Side-chain requirements for a nanobody against a Nocardia ADF-H domain protein

The target is a Nocardia protein containing an actin-depolymerizing factor homology (ADF-H) domain, and the binder is a 118-residue nanobody.

Target sequence: MHLSLDSAHGELDDFLADRVPNRYVRLRLRDEHTISPMDDGVAASFDDLLDDLPEAEACWVLVHFGYADSDGDRIIEPVILSWAPPAMRGSAGAQLVLGARDIALRLTEPVPQILLTRRMSHQDVAQFLRSRH

Starting nanobody: EVQLVESGGGLVQPGGSLRLSCTASGMKYEVVLMGWYRQAPGNQRELAATILDSGDTLYADSVKGRFTISRDKNTVYLQMNSLKPEDTAVYYCHLITLGGGLELNEYWGQGTQVTVSS

Here is the predicted structure of the unmutated complex.
Amino acid sequence: MHLSLDSAHGELDDFLADRVPNRYVRLRLRDEHTISPMDDGVAASFDDLLDDLPEAEACWVLVHFGYADSDGDRIIEPVILSWAPPAMRGSAGAQLVLGARDIALRLTEPVPQILLTRRMSHQDVAQFLRSRH
Amino acid sequence: EVQLVESGGGLVQPGGSLRLSCTASGMKYEVVLMGWYRQAPGNQRELAATILDSGDTLYADSVKGRFTISRDKNTVYLQMNSLKPEDTAVYYCHLITLGGGLELNEYWGQGTQVTVSS
């Protein structure tokens, strides 16, 4: 199954063009063949963005993640966050992982794909990204 | 270095069967899923079947009921029954690992040709 992003091209292009901290696009499975936007915007904080994760459905969040590196320099880096509520992890697992892949391919640049847990914070993600550098 | 070694392709008549296999080696991190994509001439590469380490499976609608994916450790199998000319494609082994518990990394085999023709 190849998931279609035809309904999301505009939102993805706008996301790549607007590299502002906490600029995001939230995507979901609309049906078994299609990934479509839920919403987009600029969140007040990364933690606010995570507080809005759906409790009853899986989704992907693309976000320009802003943090300070180990030298104190400000970095803004796009990431793909994959979210499944605990009740859905078994049934959504393959589509969640494969959907993140299809989104990353559409972006045409390397973008970290992170499996998000409900308890992760801005600091948790920043520390992970620092360890890669 | 991650390596994927595929086998089992070939020429078969409509209604026949083939079994593909793919063995993965060299992984530094846990394998989250293994599967098969296929690409017919002039088309995009598309998912045929995938299996997670949990045992959960996902099939393309076009192959449901005819193809069965299974996994034994780091080897994935695709049993293809009731083959149709429309199944003719290069079949690619596919692997995703989870590095450090957070990052997904993707790997591909070189492909094996399946031809269904009378």

Both chains are numbered sequentially, without an antibody numbering scheme. The target's site comprises a helical stretch from G93 to R101, the strand from Q113 to L115, helical F128 and R132, and loop residues including M1, H2 and M120. All structures and outcomes here come from comparing computed models, and none is measured. Each design makes one replacement in the nanobody's best sequence so far, called the parent.

Design 1. I96V shortens a CDR3 isoleucine that packs against the target's V97. The replacement is predicted to weaken binding. The variant has no reliable pose, but the missing methyl group may be needed to reach V97.

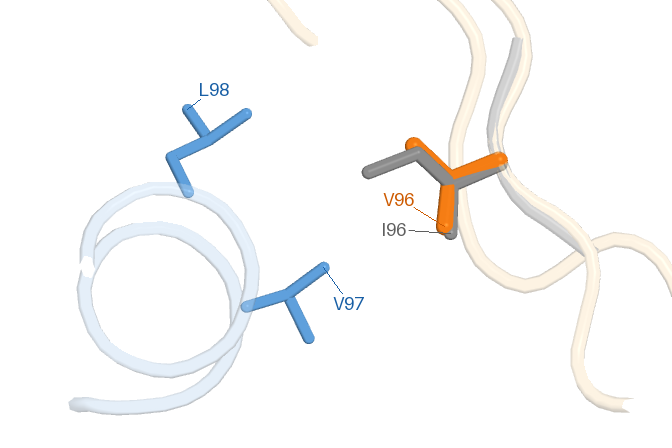
I96V overlaid on the parent's pose near target V97 and L98, with the old side chain gray, the new one orange and target residues blue. These views use one predicted model apiece and draw its polar contacts as dashes; some don't hold up in repeat predictions, and the text doesn't count them.

Design 2. T50M lengthens a CDR2 threonine that only grazes target A94 and L98. The result is a poorer predicted binder. Its placement is uncertain, though methionine may be too long for the space beside this helix.

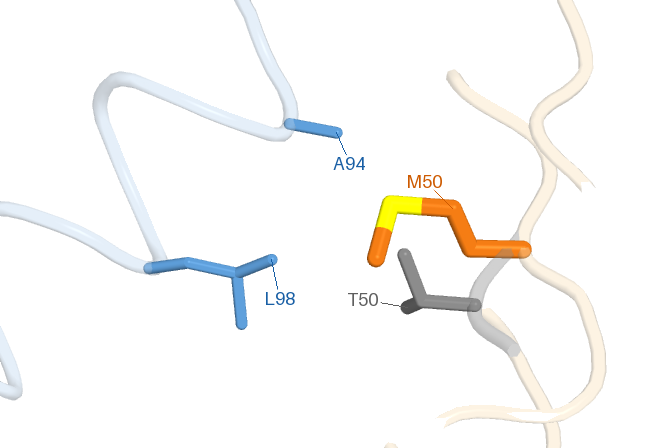
T50M beside target A94 and L98.

Design 3. L58I alters a CDR2 leucine resting on target A94 and Q95. This design underperforms in silico and cannot be positioned with confidence. Since the two residues are isomers, shape probably matters: isoleucine branches closer to the backbone and may fit the helix less well.

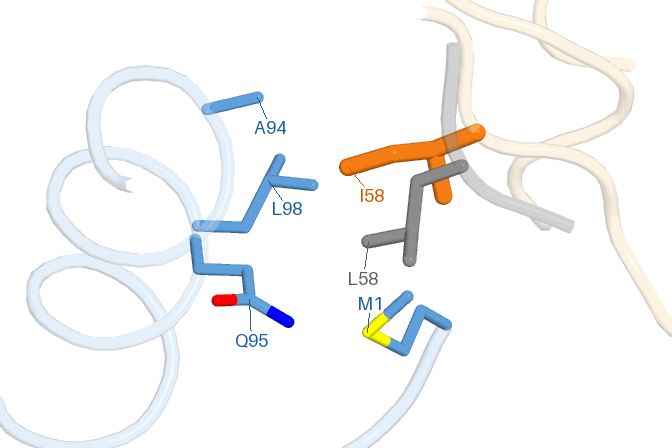
L58I with target M1, A94, Q95 and L98.

Design 4. L58F puts an aromatic ring in place of the same leucine on A94 and Q95. Predicted binding weakens, and no dependable pose emerges. Together with the isoleucine result, this suggests that hydrophobicity alone is not enough here.

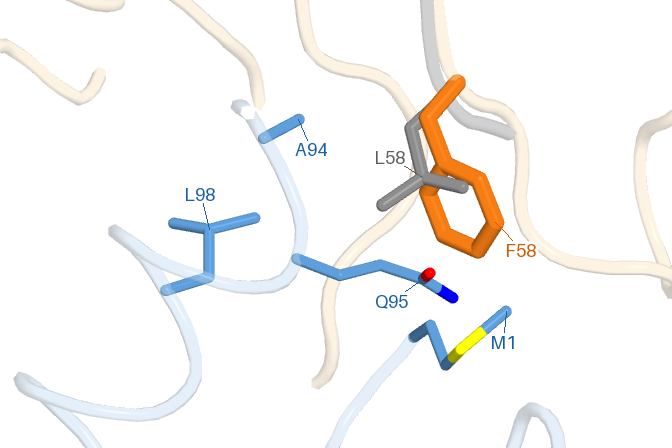
L58F overlaid on the parent's pose, with target M1, A94, Q95 and L98.

Design 5. L33F enlarges a CDR1 leucine that lies against target V97 and L98. It is a poorer predicted binder than the parent. The new contacts are unresolved, but a rigid ring may crowd a nonpolar patch that leucine already covers.

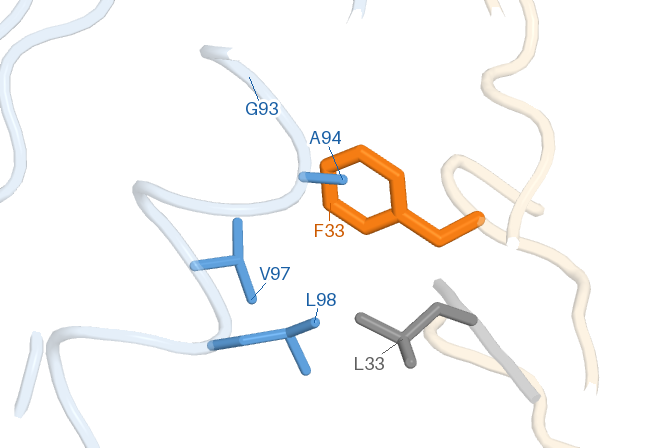
L33F facing target G93, A94, V97 and L98.

Design 6. N105Q adds a methylene group to a CDR3 asparagine that has no consistent contact with the target. The design outperforms in silico and becomes the parent. Glutamine makes no steady contact either, and the hydrogen bond from binder Y37 to target R101 disappears, so the contacts do not explain the gain.

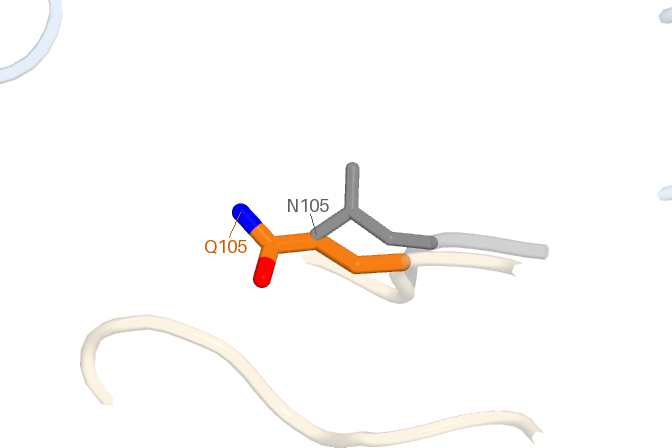
N105Q, with no target residue near enough to be drawn.

Design 7. G101F places a large side chain on a CDR3 glycine that brushes target T117. The replacement is predicted to weaken binding and leaves the pose uncertain. The loop may need glycine's backbone freedom, or may lack room for a ring.

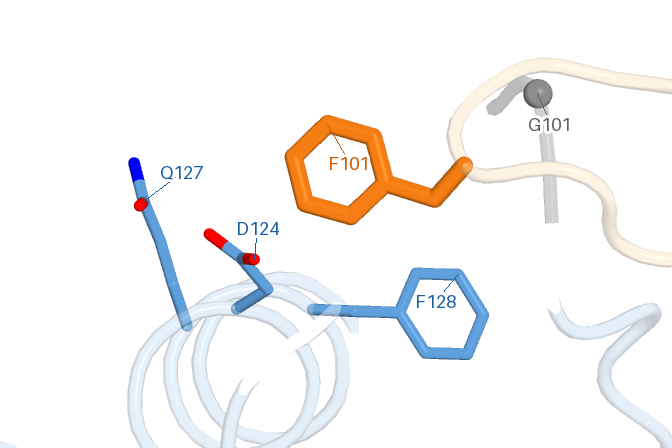
G101F near target D124, Q127 and F128.

Design 8. L102Y replaces a CDR3 leucine that packs on target M120 and F128 and shares a backbone hydrogen bond with L115. Predicted binding is essentially unchanged, and the parent is retained. Tyrosine keeps these contacts, adds packing on I114 and hydrogen-bonds to R118. However, binder E103 stops packing on target R132, and binder L104 on target L115, so gains and losses plausibly cancel.

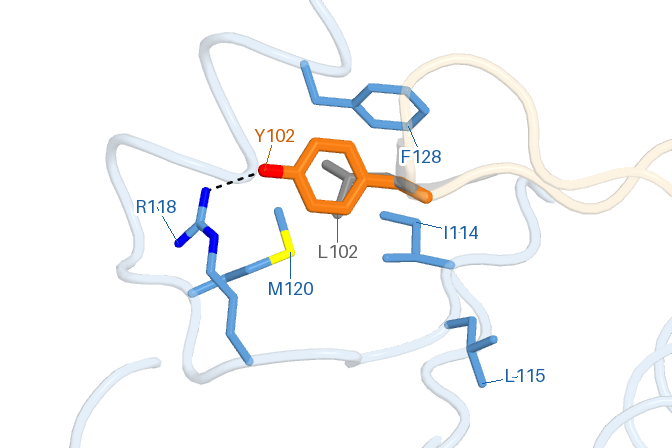
L102Y among target I114, L115, R118, M120 and F128.

Design 9. E106R reverses the charge of a CDR3 glutamate that packs against target R101 and forms a salt bridge with it. The variant is a far poorer predicted binder. No trustworthy pose is found, but the likely cause is that an attractive charge pair gives way to two arginines repelling each other.

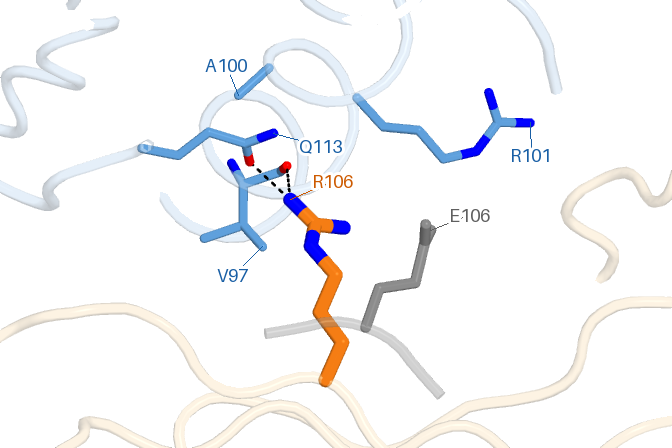
E106R with target V97, A100, R101 and Q113.

Design 10. L98V shortens the binder's own L98, a CDR3 residue in contact with target L115. It underperforms in silico, without a well-defined docking position. Valine may simply fall short of the strand that leucine reaches.

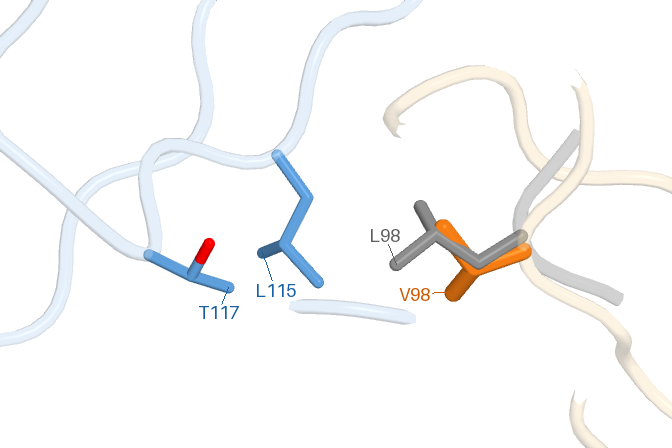
Binder replacement L98V next to target L115 and T117.

Design 11. G99Y introduces an aromatic side chain at a CDR3 glycine that scarcely meets target F128. The replacement is predicted to strengthen binding greatly and is carried forward alongside N105Q. Tyrosine now packs on F128, and binder V32 gains a contact with target V97. The ring probably covers nonpolar surface that glycine leaves exposed, and it may also steady the loop.

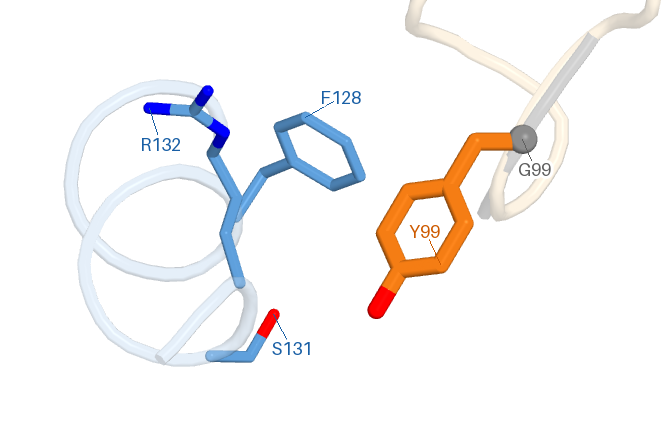
G99Y beside target F128, S131 and R132.

Design 12. E103Q neutralizes a CDR3 glutamate that packs on target F128 and R132 and forms a salt bridge to the latter. This gives a poorer predicted binder. Glutamine still touches F128 but loses both interactions with R132. Because its size is nearly the same, the missing charge is the probable cause.

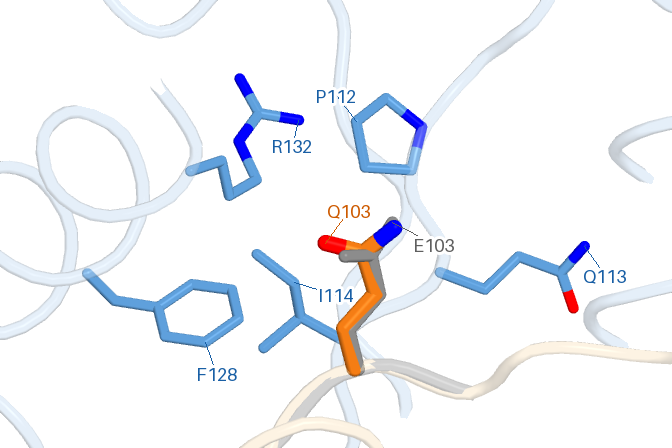
E103Q with target P112, Q113, I114, F128 and R132.

Design 13. E103W exchanges that glutamate, which touches F128 and pairs with R132, for tryptophan. Binding is predicted to weaken sharply, and the models settle on no convincing arrangement. The indole cannot form the salt bridge, and its bulk may add a steric penalty.

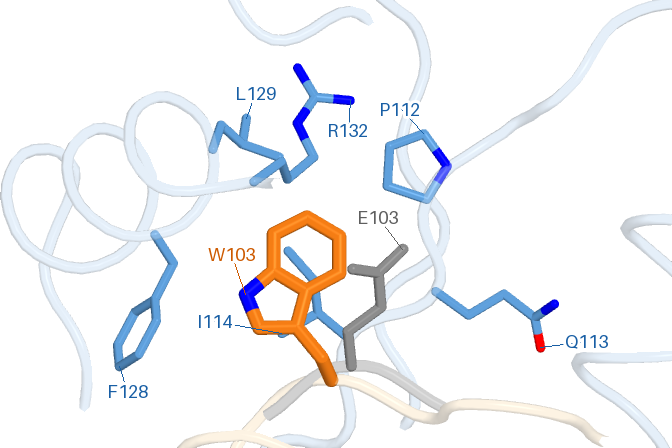
E103W amid target P112, I114, F128, L129 and R132.

Design 14. L52M replaces a CDR2 leucine lying over target G93 and A94. The variant is a better predicted binder and becomes the parent. Methionine touches the same two residues, so no new partner accounts for the improvement. Its flexible, unbranched chain may lie more closely against the shallow surface that glycine and alanine present.

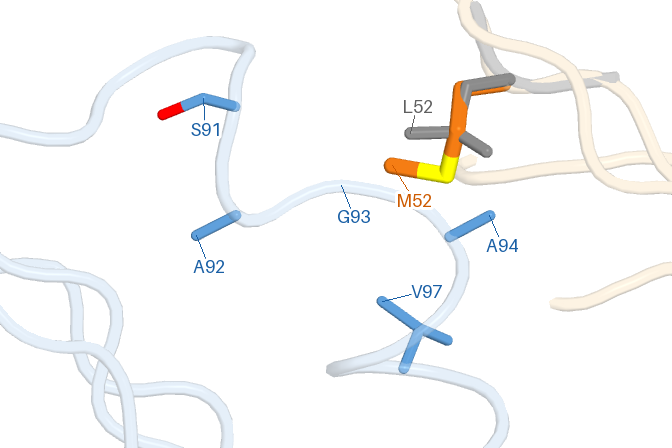
L52M near target S91, A92, G93, A94 and V97.

Design 15. E103L puts an aliphatic side chain where glutamate contacts target F128 and bridges to R132. The design underperforms in silico by a wide margin. Leucine packs on P112 and R132, but both the salt bridge and the F128 contact are gone. All three replacements here remove the charge, and the two hydrophobic ones fare worst, suggesting that R132 needs a polar, preferably acidic, partner.

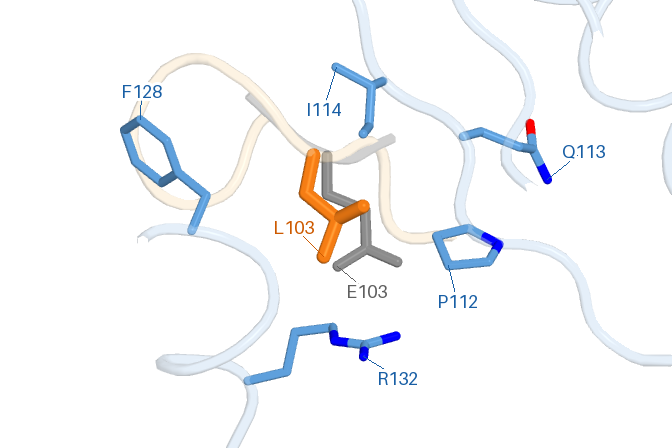
E103L with target P112, I114, F128 and R132.

Design 16. L58Y replaces the CDR2 leucine that, in the current parent, contacts target H2, A94 and Q95. The change is predicted to weaken binding. Tyrosine retains only the A94 contact. As with isoleucine and phenylalanine, the likely difficulty is a shape that fits this spot less well than leucine's.

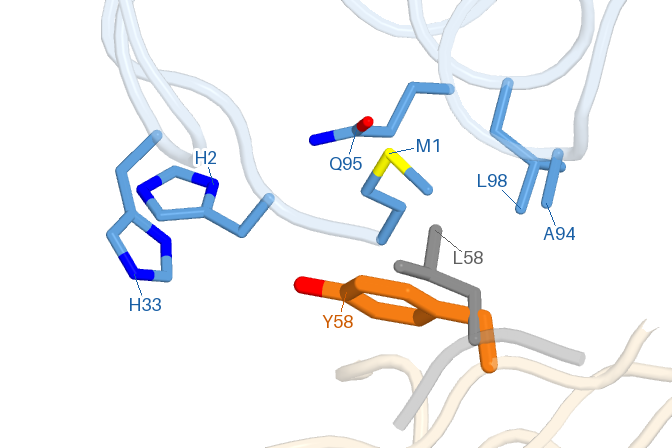
L58Y among target M1, H2, H33, A94, Q95 and L98.

The best overall is design 14, which carries L52M/G99Y/N105Q. It is a far better predicted binder than the starting nanobody, and its interface is modelled with confidence.

Final sequence: EVQLVESGGGLVQPGGSLRLSCTASGMKYEVVLMGWYRQAPGNQRELAATIMDSGDTLYADSVKGRFTISRDKNTVYLQMNSLKPEDTAVYYCHLITLYGGLELQEYWGQGTQVTVSS

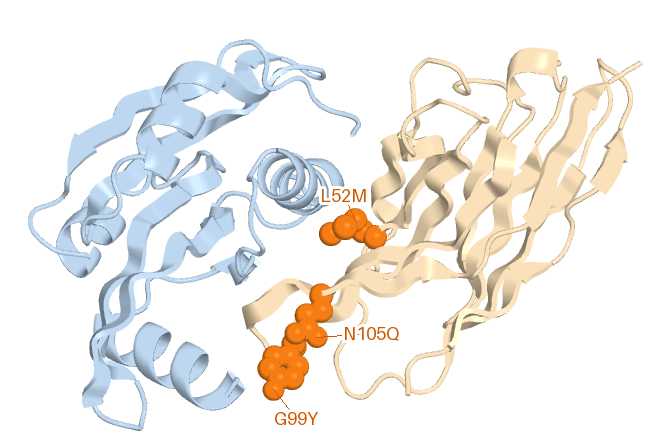
The final complex, with the target pale blue, the binder pale orange and side chains differing from the start as orange spheres.

Along the target helix from G93 to L98, the predictions favor closely fitted, nonaromatic side chains: binder L33 and I96 against V97, a compact T50, methionine at 52 over G93 and A94, and leucine at 58. On the target strand, binder L102 and L104 make backbone hydrogen bonds to L115 and Q113, while binder L98 packs on L115. Target F128 favors an aromatic neighbor at binder position 99, and position 102 accepts leucine or tyrosine about equally. The target's two arginines call for acidic partners, E103 for R132 and E106 for R101. Glutamine is preferred at binder position 105, for reasons that remain unclear.

The predictions argue most strongly against reversing the charge at binder position 106 or making 103 hydrophobic. They also disfavor neutralizing 103 with glutamine, shortening 96 or 98, reshaping 58, and adding bulk at 33, 50 or 101.